# Shaping a nanobody against a DUF2249 protein

The target, a DUF2249 domain-containing protein from Gammaproteobacteria: MEVSLDVSMLEPCEPLDRTLESVEQLKEGDYLLVIHRKEPLLLYPLLAQRGFCYRLRKGGPSVYQVLIWREQDAAAEAAVNKRLAGN

The starting design, a 121-residue nanobody: QVQLVESGGGLVQAGGSLRLSCAASGRTDGIIIMGWFRQAPGKEREFVAVVDVTSGETDYAHSVKGRFTISRDNAKNTVYLQMNSLKPEDTAVYYCAVLRPLGRSSQRLYWGQGTQVTVSS

Here is the predicted structure of the unmutated complex.
């Protein structure tokens, strides 16, 4: 199931903290969709270190969508792949 | 198997400068991000700076913004950290880090051995 978090209007540093809090609460089969104003470069190494996978999708100028799920969660990965394939 | 070798650490007076280097070798194809983290005694390892290998975009910890500059030599798979206006609170072991793909959906963060930076007052 998609859990959504829009951090695009938050102050610097807050988007990272909010995102990390949200991924730690993900249930089996769920993925997080995070909406950022800027590409969140710092997020990616931190996700890898904590056992999360991600995919970046650009939504337009200043719209960056990051889909995040737990590594080895096959149901979540399938849901993300379906979400991205929505053509 | 990415091997990371840091150099350039040392002892410096407050207000001084150091330049750290990190050379990546081995499996260096597909590197996404290169960067620096640091760990002071009794504290957790913290982010310092990263650079996206493809776009060249950078990001910095708030505590170092304006004083530290990350850069990369594309031809050598080498990342640098120029540290200016050093303060005693910058004293730490500095670790090079590289993010690269592992399989289809996963990424892995690889670490160097670290280089000591000591800033005396």
């Amino acid at each position: 199931m998609e859990v959504s978090l829009d951090v695009s209007m938050l102050e610097p540093c807050e988007p990272l903290d909010r995102t990390l809090e949200s991924v730690e609460q993900l249930k089996e089969g769920d993925y997080l969709l995070v909406i950022h104003r800027k590409e969140p470069l710092l997020l990616y190494p931190l996700l890898a270190q904590r056992g999360f996978c991600y995919r970046l999708r650009k939504g337009g100028p200043s719209v960056y969508q990051v889909l995040i799920w737990r590594e080895q969660d096959a149901a979540a990965e399938a849901a993300v792949n379906k979400r991205l394939a929505g053509n | 198997q990415v091997q990371l070798v840091e150099s350039g650490g040392g002892l410096v007076q407050a207000g001084g400068s150091l330049r750290l280097s990190c050379a990546a070798s081995g499996r260096t194809d597909g590197i996404i991000i290169m960067g620096w983290f640091r760990q002071a005694p009794g504290k957790e390892r913290e982010f310092v700076a990263v650079v996206d290998v493809t776009s060249g975009e950078t990001d910095y910890a708030h505590s170092v913004k304006g004083r530290f500059t990350i850069s990369r030599d594309n031809a050598k798979n080498t990342v640098y950290l120029q540290m200016n206006s050093l303060k005693p609170e910058d004293t730490a072991v500095y670790y090079c880090a590289v993010l690269r793909p592992l399989g289809r959906s996963s990424q892995r963060l690889y670490w160097g051995q670290g280089t000591q930076v000591t800033v005396s007052s």

Residues are numbered sequentially along each chain, with no antibody numbering scheme. The site on the target combined a helical patch (Leu41, Leu42, Tyr44, Pro45, Ala48, Gln49) with strand residues (Cys53, Tyr54, Arg55, Trp69). Lys38, Glu39 and Glu71 lay in loops, and Glu77 in a helix.

Every structure and binding outcome here was predicted by computer, and none was measured. Each round made substitutions in the template, meaning the best nanobody so far, and was compared with it.

## Round 1

Glutamate in place of Asp52 and serine in place of Leu99 greatly reduced predicted binding. In the template, Asp52 of CDR2 lay against target Leu41, near the like-charged Glu39, while Leu99 of CDR3 covered target Tyr44 and Pro45. The variant could not be placed reliably. It kept the negative charge and gave up a hydrophobic side chain, but the two effects could not be separated.

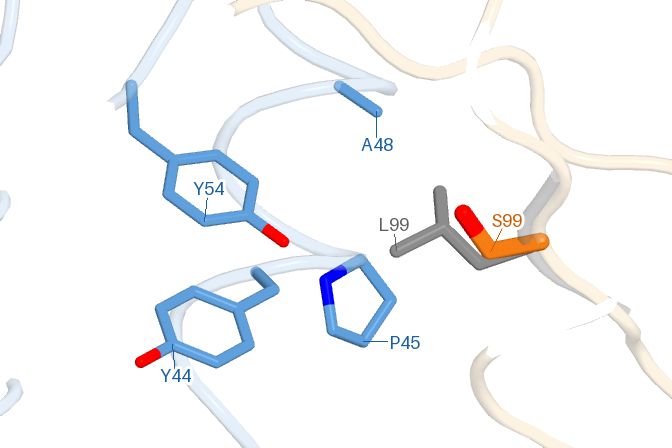
Serine (orange) in place of Leu99 (gray), laid onto the template's pose, with target Tyr44, Pro45, Ala48 and Tyr54 in blue. Dashes in these pictures mark polar contacts in a single prediction; the discussion ignores those that don't recur across predictions.

## Round 2

With phenylalanine in place of Leu109, predicted affinity fell steeply. This CDR3 leucine had rested on target Pro45 and Gln49, and no trustworthy complex emerged without it. Both side chains are hydrophobic, so the larger, rigid ring may have been the wrong shape for the space.

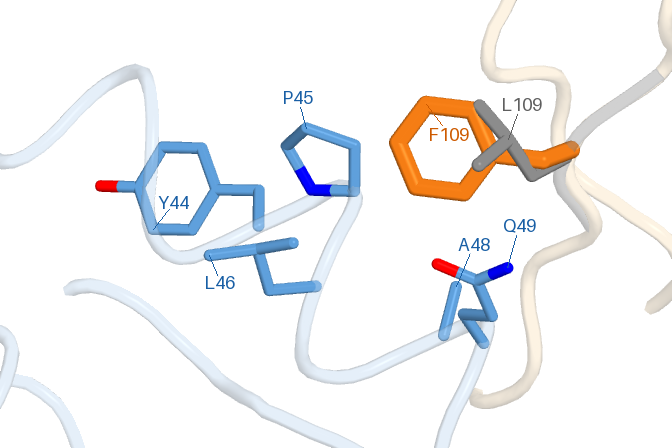
Phenylalanine in place of Leu109, laid onto the template's pose, near target Pro45, Ala48 and Gln49.

## Round 3

Isoleucine in place of Leu99 sharply reduced predicted binding. The leucine's contacts with target Tyr44 and Pro45 gave way to an uncertain pose. These isomers differ in where they branch, with isoleucine forking next to the backbone, which suggests that the position demanded a particular shape as well as a nonpolar surface.

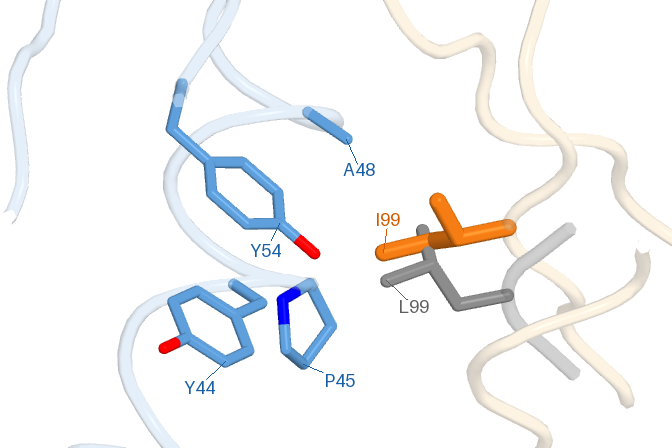
Isoleucine in place of Leu99, with target Tyr44, Pro45, Ala48 and Tyr54.

## Round 4

Aspartate in place of Ile32 and glycine in place of Ser105 left predicted binding essentially unchanged. Position 32 in CDR1 only grazed target Tyr54, before and after. In CDR3, Ser105's hydrogen bond to target Glu77 was replaced by one between the backbones of Gly105 and target Tyr54. The nanobody's Arg104 also gained a salt bridge to Glu77, and its Phe37 met target Pro45. These new contacts brought no net advantage, and the template stayed.

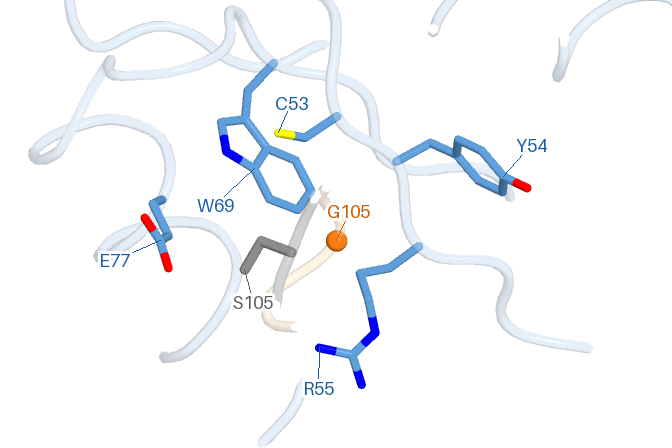
Glycine in place of Ser105, with target Cys53, Tyr54, Trp69 and Glu77.

## Round 5

Serine in place of Asp52 improved predicted binding. The aspartate had touched target Leu41 while holding a negative charge close to target Glu39. Small, neutral serine kept the Leu41 contact, so relief of charge repulsion was the likely benefit. This variant became the template.

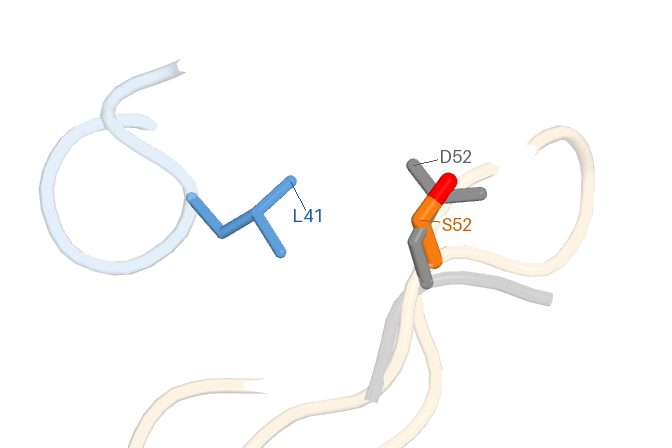
Serine in place of Asp52, beside target Leu41.

## Round 6

Predicted affinity dropped a long way with lysine in place of Leu109. The leucine had sat against target Pro45, whereas the variant had no dependable pose. A charged amine is costly to shield from water, and probably made a poor partner for proline's nonpolar ring.

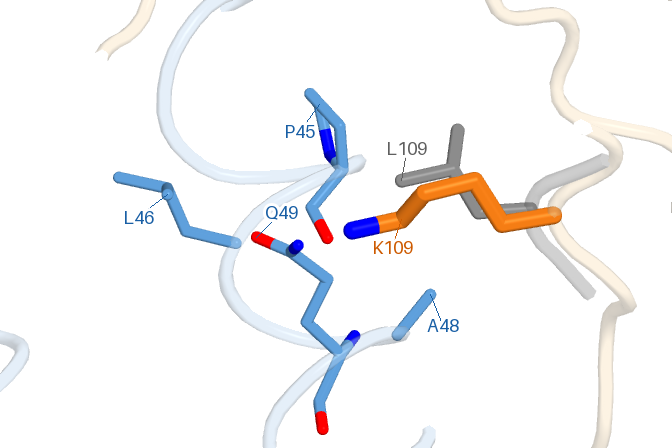
Lysine in place of Leu109, laid onto the template's pose, near target Pro45, Leu46, Ala48 and Gln49.

## Round 7

Glycine in place of both Ile32 and Ser55 heavily reduced predicted binding, leaving no credible complex. Ile32 had only brushed target Tyr54, and Ser55 target Glu39, so the contacts did not explain the loss. Added flexibility in CDR1 or CDR2 was one possibility.

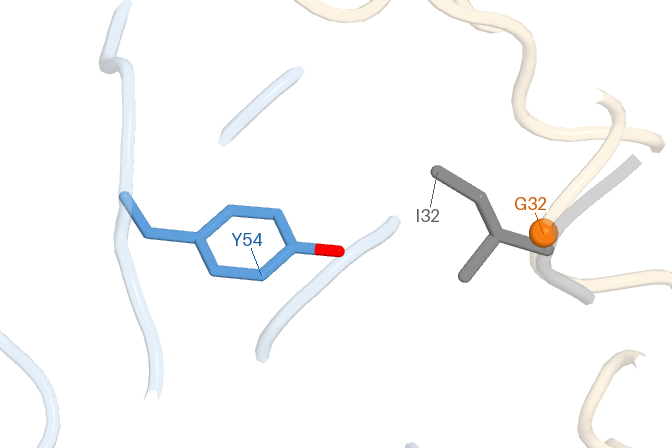
Glycine in place of Ile32, with target Tyr54.

## Round 8

With isoleucine in place of Val50, predicted affinity rose. This CDR2 valine had reached target Leu41, and isoleucine reached both Leu41 and Pro45. One extra carbon, with the same branching near the backbone, apparently filled the hydrophobic patch more completely. Ile50 joined Ser52 in the template.

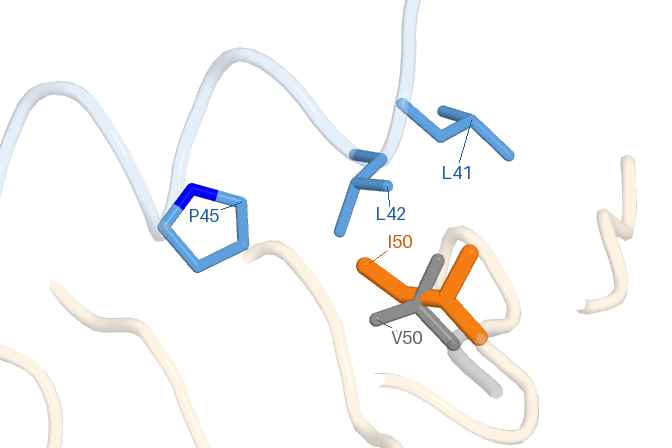
Isoleucine in place of Val50, with target Leu41, Leu42 and Pro45.

## Round 9

Predicted binding was about the same with leucine in place of Ile32 and histidine in place of Ser106. Position 32 again made only glancing contact with target Tyr54. In CDR3, Ser106's hydrogen bond to target Glu71 gave way to a histidine lying against Glu71 and Cys53. The exchange may have been roughly even, and neither substitution was kept.

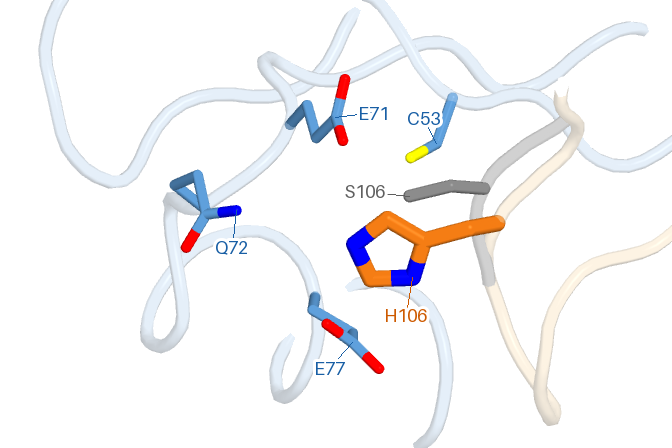
Histidine in place of Ser106, with target Cys53, Glu71, Gln72 and Glu77.

## Round 10

Arginine in place of both Glu57 and Gln107 reduced predicted binding. Glu57 of CDR2 had skimmed target Leu41, while Arg57 hydrogen-bonded to target Tyr64 but came near the positive target Lys58. In CDR3, Arg107 kept glutamine's contact with target Tyr54 and added a hydrogen bond to it. The nanobody's Phe37 and Ser105 also met target Leu42 and Cys53, respectively. Repulsion from Lys58 may have outweighed these gains, although neither arginine was tested alone.

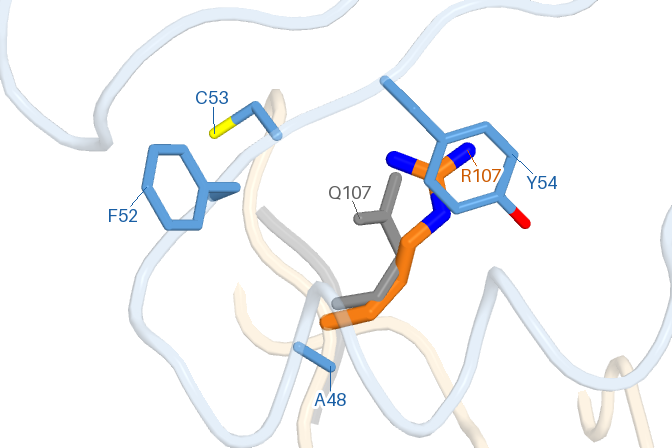
Arginine in place of Gln107, with target Ala48, Phe52, Cys53 and Tyr54.

## Round 11

Lysine in place of Leu109, now in the template carrying Ile50, reduced predicted binding severely. The leucine had touched target Pro45 and Gln49, and the variant's placement was again unreliable. The added hydrophobic contact at position 50 evidently could not compensate.

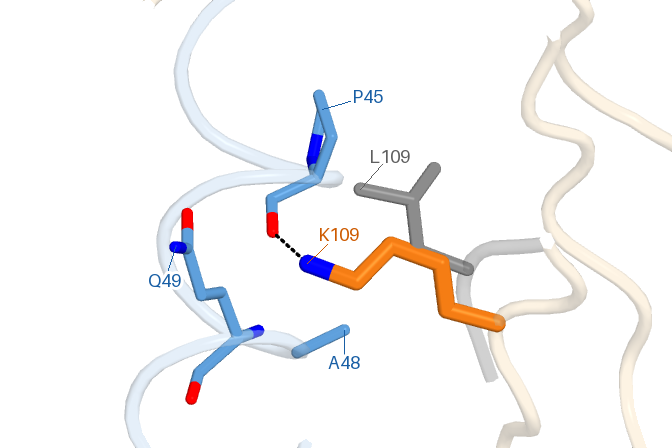
Lysine in place of Leu109, with target Pro45, Ala48 and Gln49.

## Round 12

Glycine in place of Ser105, together with tyrosine in place of Gln107, raised predicted affinity. As in round 4, position 105 traded its hydrogen bond to target Glu77 for a backbone-to-backbone bond with target Tyr54. Tyr107 lay against Tyr54 as glutamine had, but offered a broad aromatic face. The nanobody's Ser106 lost its hydrogen bond to target Glu71.

The ring may have suited Tyr54 better, but since neither substitution was made alone, the credit belonged to the pair. Both entered the template.

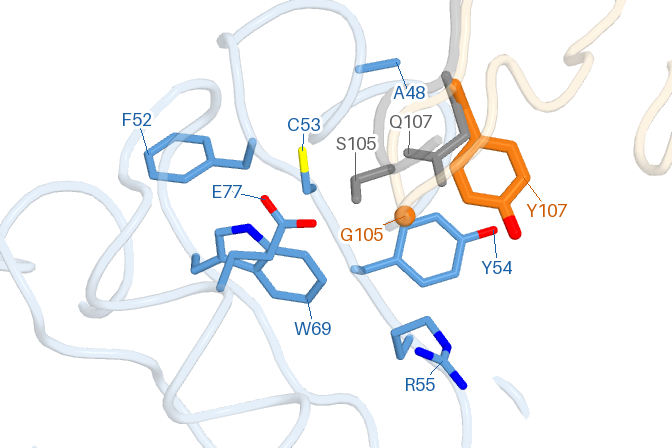
Glycine in place of Ser105 and tyrosine in place of Gln107, with target Cys53, Tyr54, Trp69 and Glu77.

## Round 13

Glutamate in place of Ile50 caused a large fall in predicted affinity. Isoleucine had bridged target Leu41 and Pro45, and the variant found no convincing pose. Those nonpolar residues could probably offer a carboxylate nothing in return for the water it would shed.

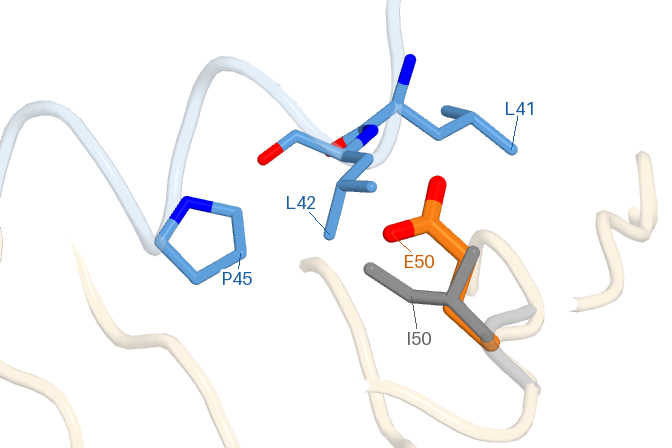
Glutamate in place of Ile50, laid onto the template's pose, near target Leu41, Leu42 and Pro45.

## Round 14

Predicted binding was reduced by glycine in place of Ser52 and lysine in place of Tyr107. Glycine retained only a trace of serine's contact with target Leu41. Lysine still lay along target Tyr54 and hydrogen-bonded to its backbone, and the nanobody's Ser106 regained its bond to target Glu71. Thinner packing at either substituted position may have cost more than those bonds returned.

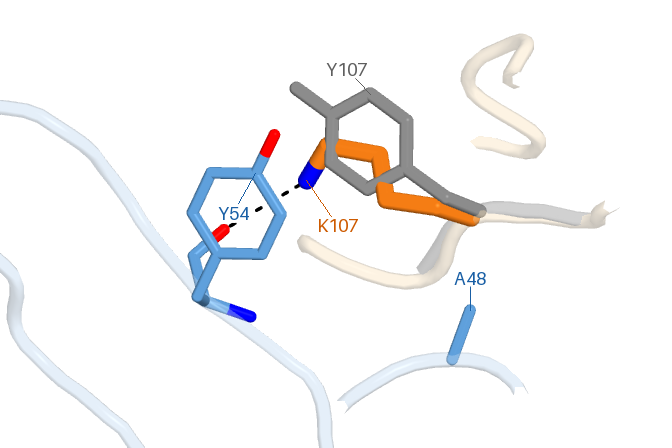
Lysine in place of Tyr107, with target Ala48 and Tyr54.

## Round 15

With proline in place of Gly105, predicted affinity fell markedly. Proline touched target Cys53, Trp69 and Glu77, but the backbone hydrogen bond to target Tyr54 disappeared. So did the salt bridge from the nanobody's Arg104 to Glu77, although Ser106 recovered its bond to target Glu71. Proline lacks an amide hydrogen and restricts the backbone, so it probably could not hold the loop as glycine had.

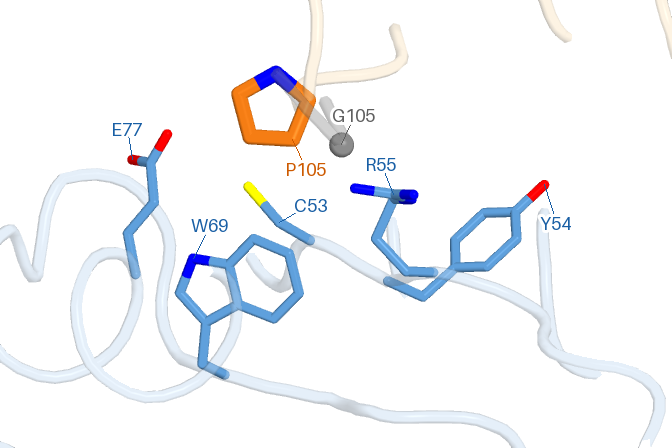
Proline in place of Gly105, with target Cys53, Tyr54, Trp69 and Glu77.

## Round 16

Proline in place of Ile50 reduced predicted binding. The position kept target Leu41 but exchanged Pro45 for Leu42. The nanobody's Phe37 and Phe47 now met target Pro45, and its Asp59 met target Leu42. This rearrangement seemingly failed to replace isoleucine's reach, and proline may also have strained the backbone.

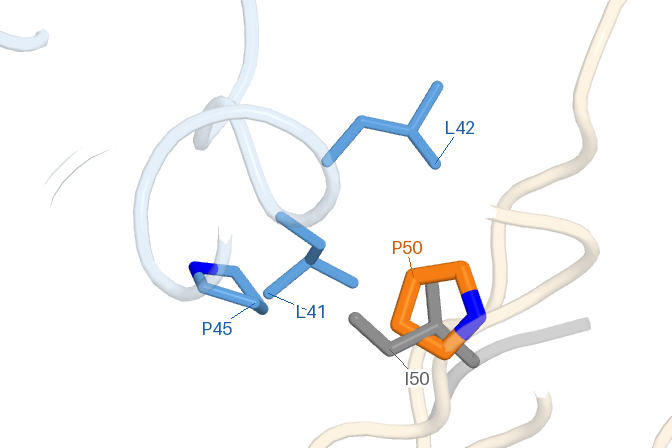
Proline in place of Ile50, with target Leu41, Leu42 and Pro45.

## The final design

The best design came from round 12 and carried Ile50, Ser52, Gly105 and Tyr107. Its predicted binding was greatly improved over the start, and its interface was modelled with confidence.

Final sequence: QVQLVESGGGLVQAGGSLRLSCAASGRTDGIIIMGWFRQAPGKEREFVAIVSVTSGETDYAHSVKGRFTISRDNAKNTVYLQMNSLKPEDTAVYYCAVLRPLGRGSYRLYWGQGTQVTVSS

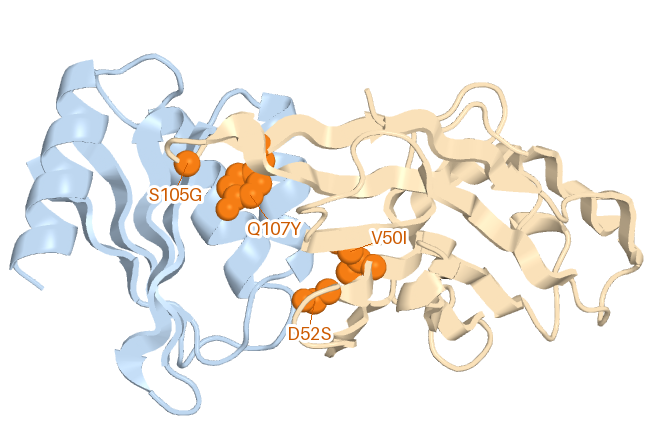
The whole final complex, with the target in pale blue, the nanobody in pale orange and side chains that differ from the start as orange spheres.

## What the target wants

The predictions favored closely fitted hydrophobic side chains over the target's helical patch. Nanobody Ile33 covered target Leu41 and Tyr44, and framework Phe47 covered target Leu42, though neither was varied. Position 50 did best with isoleucine, spanning target Leu41 and Pro45. Leucine was preferred at 99, against target Tyr44 and Pro45, and at 109, against target Pro45 and Gln49. Near target Glu39, position 52 favored small, neutral serine.

At target Tyr54, the predictions favored the nanobody's Gly105 and Tyr107 together, supplying a backbone hydrogen bond and aromatic contact, with Arg104 pairing with target Glu77 nearby.

They disfavored charge at 50 or 109, an acid at 52, proline at 50 or 105, and even the similar hydrophobic replacements tried for Leu99 and Leu109. Extra hydrogen bonds or contacts did not by themselves ensure better predicted binding.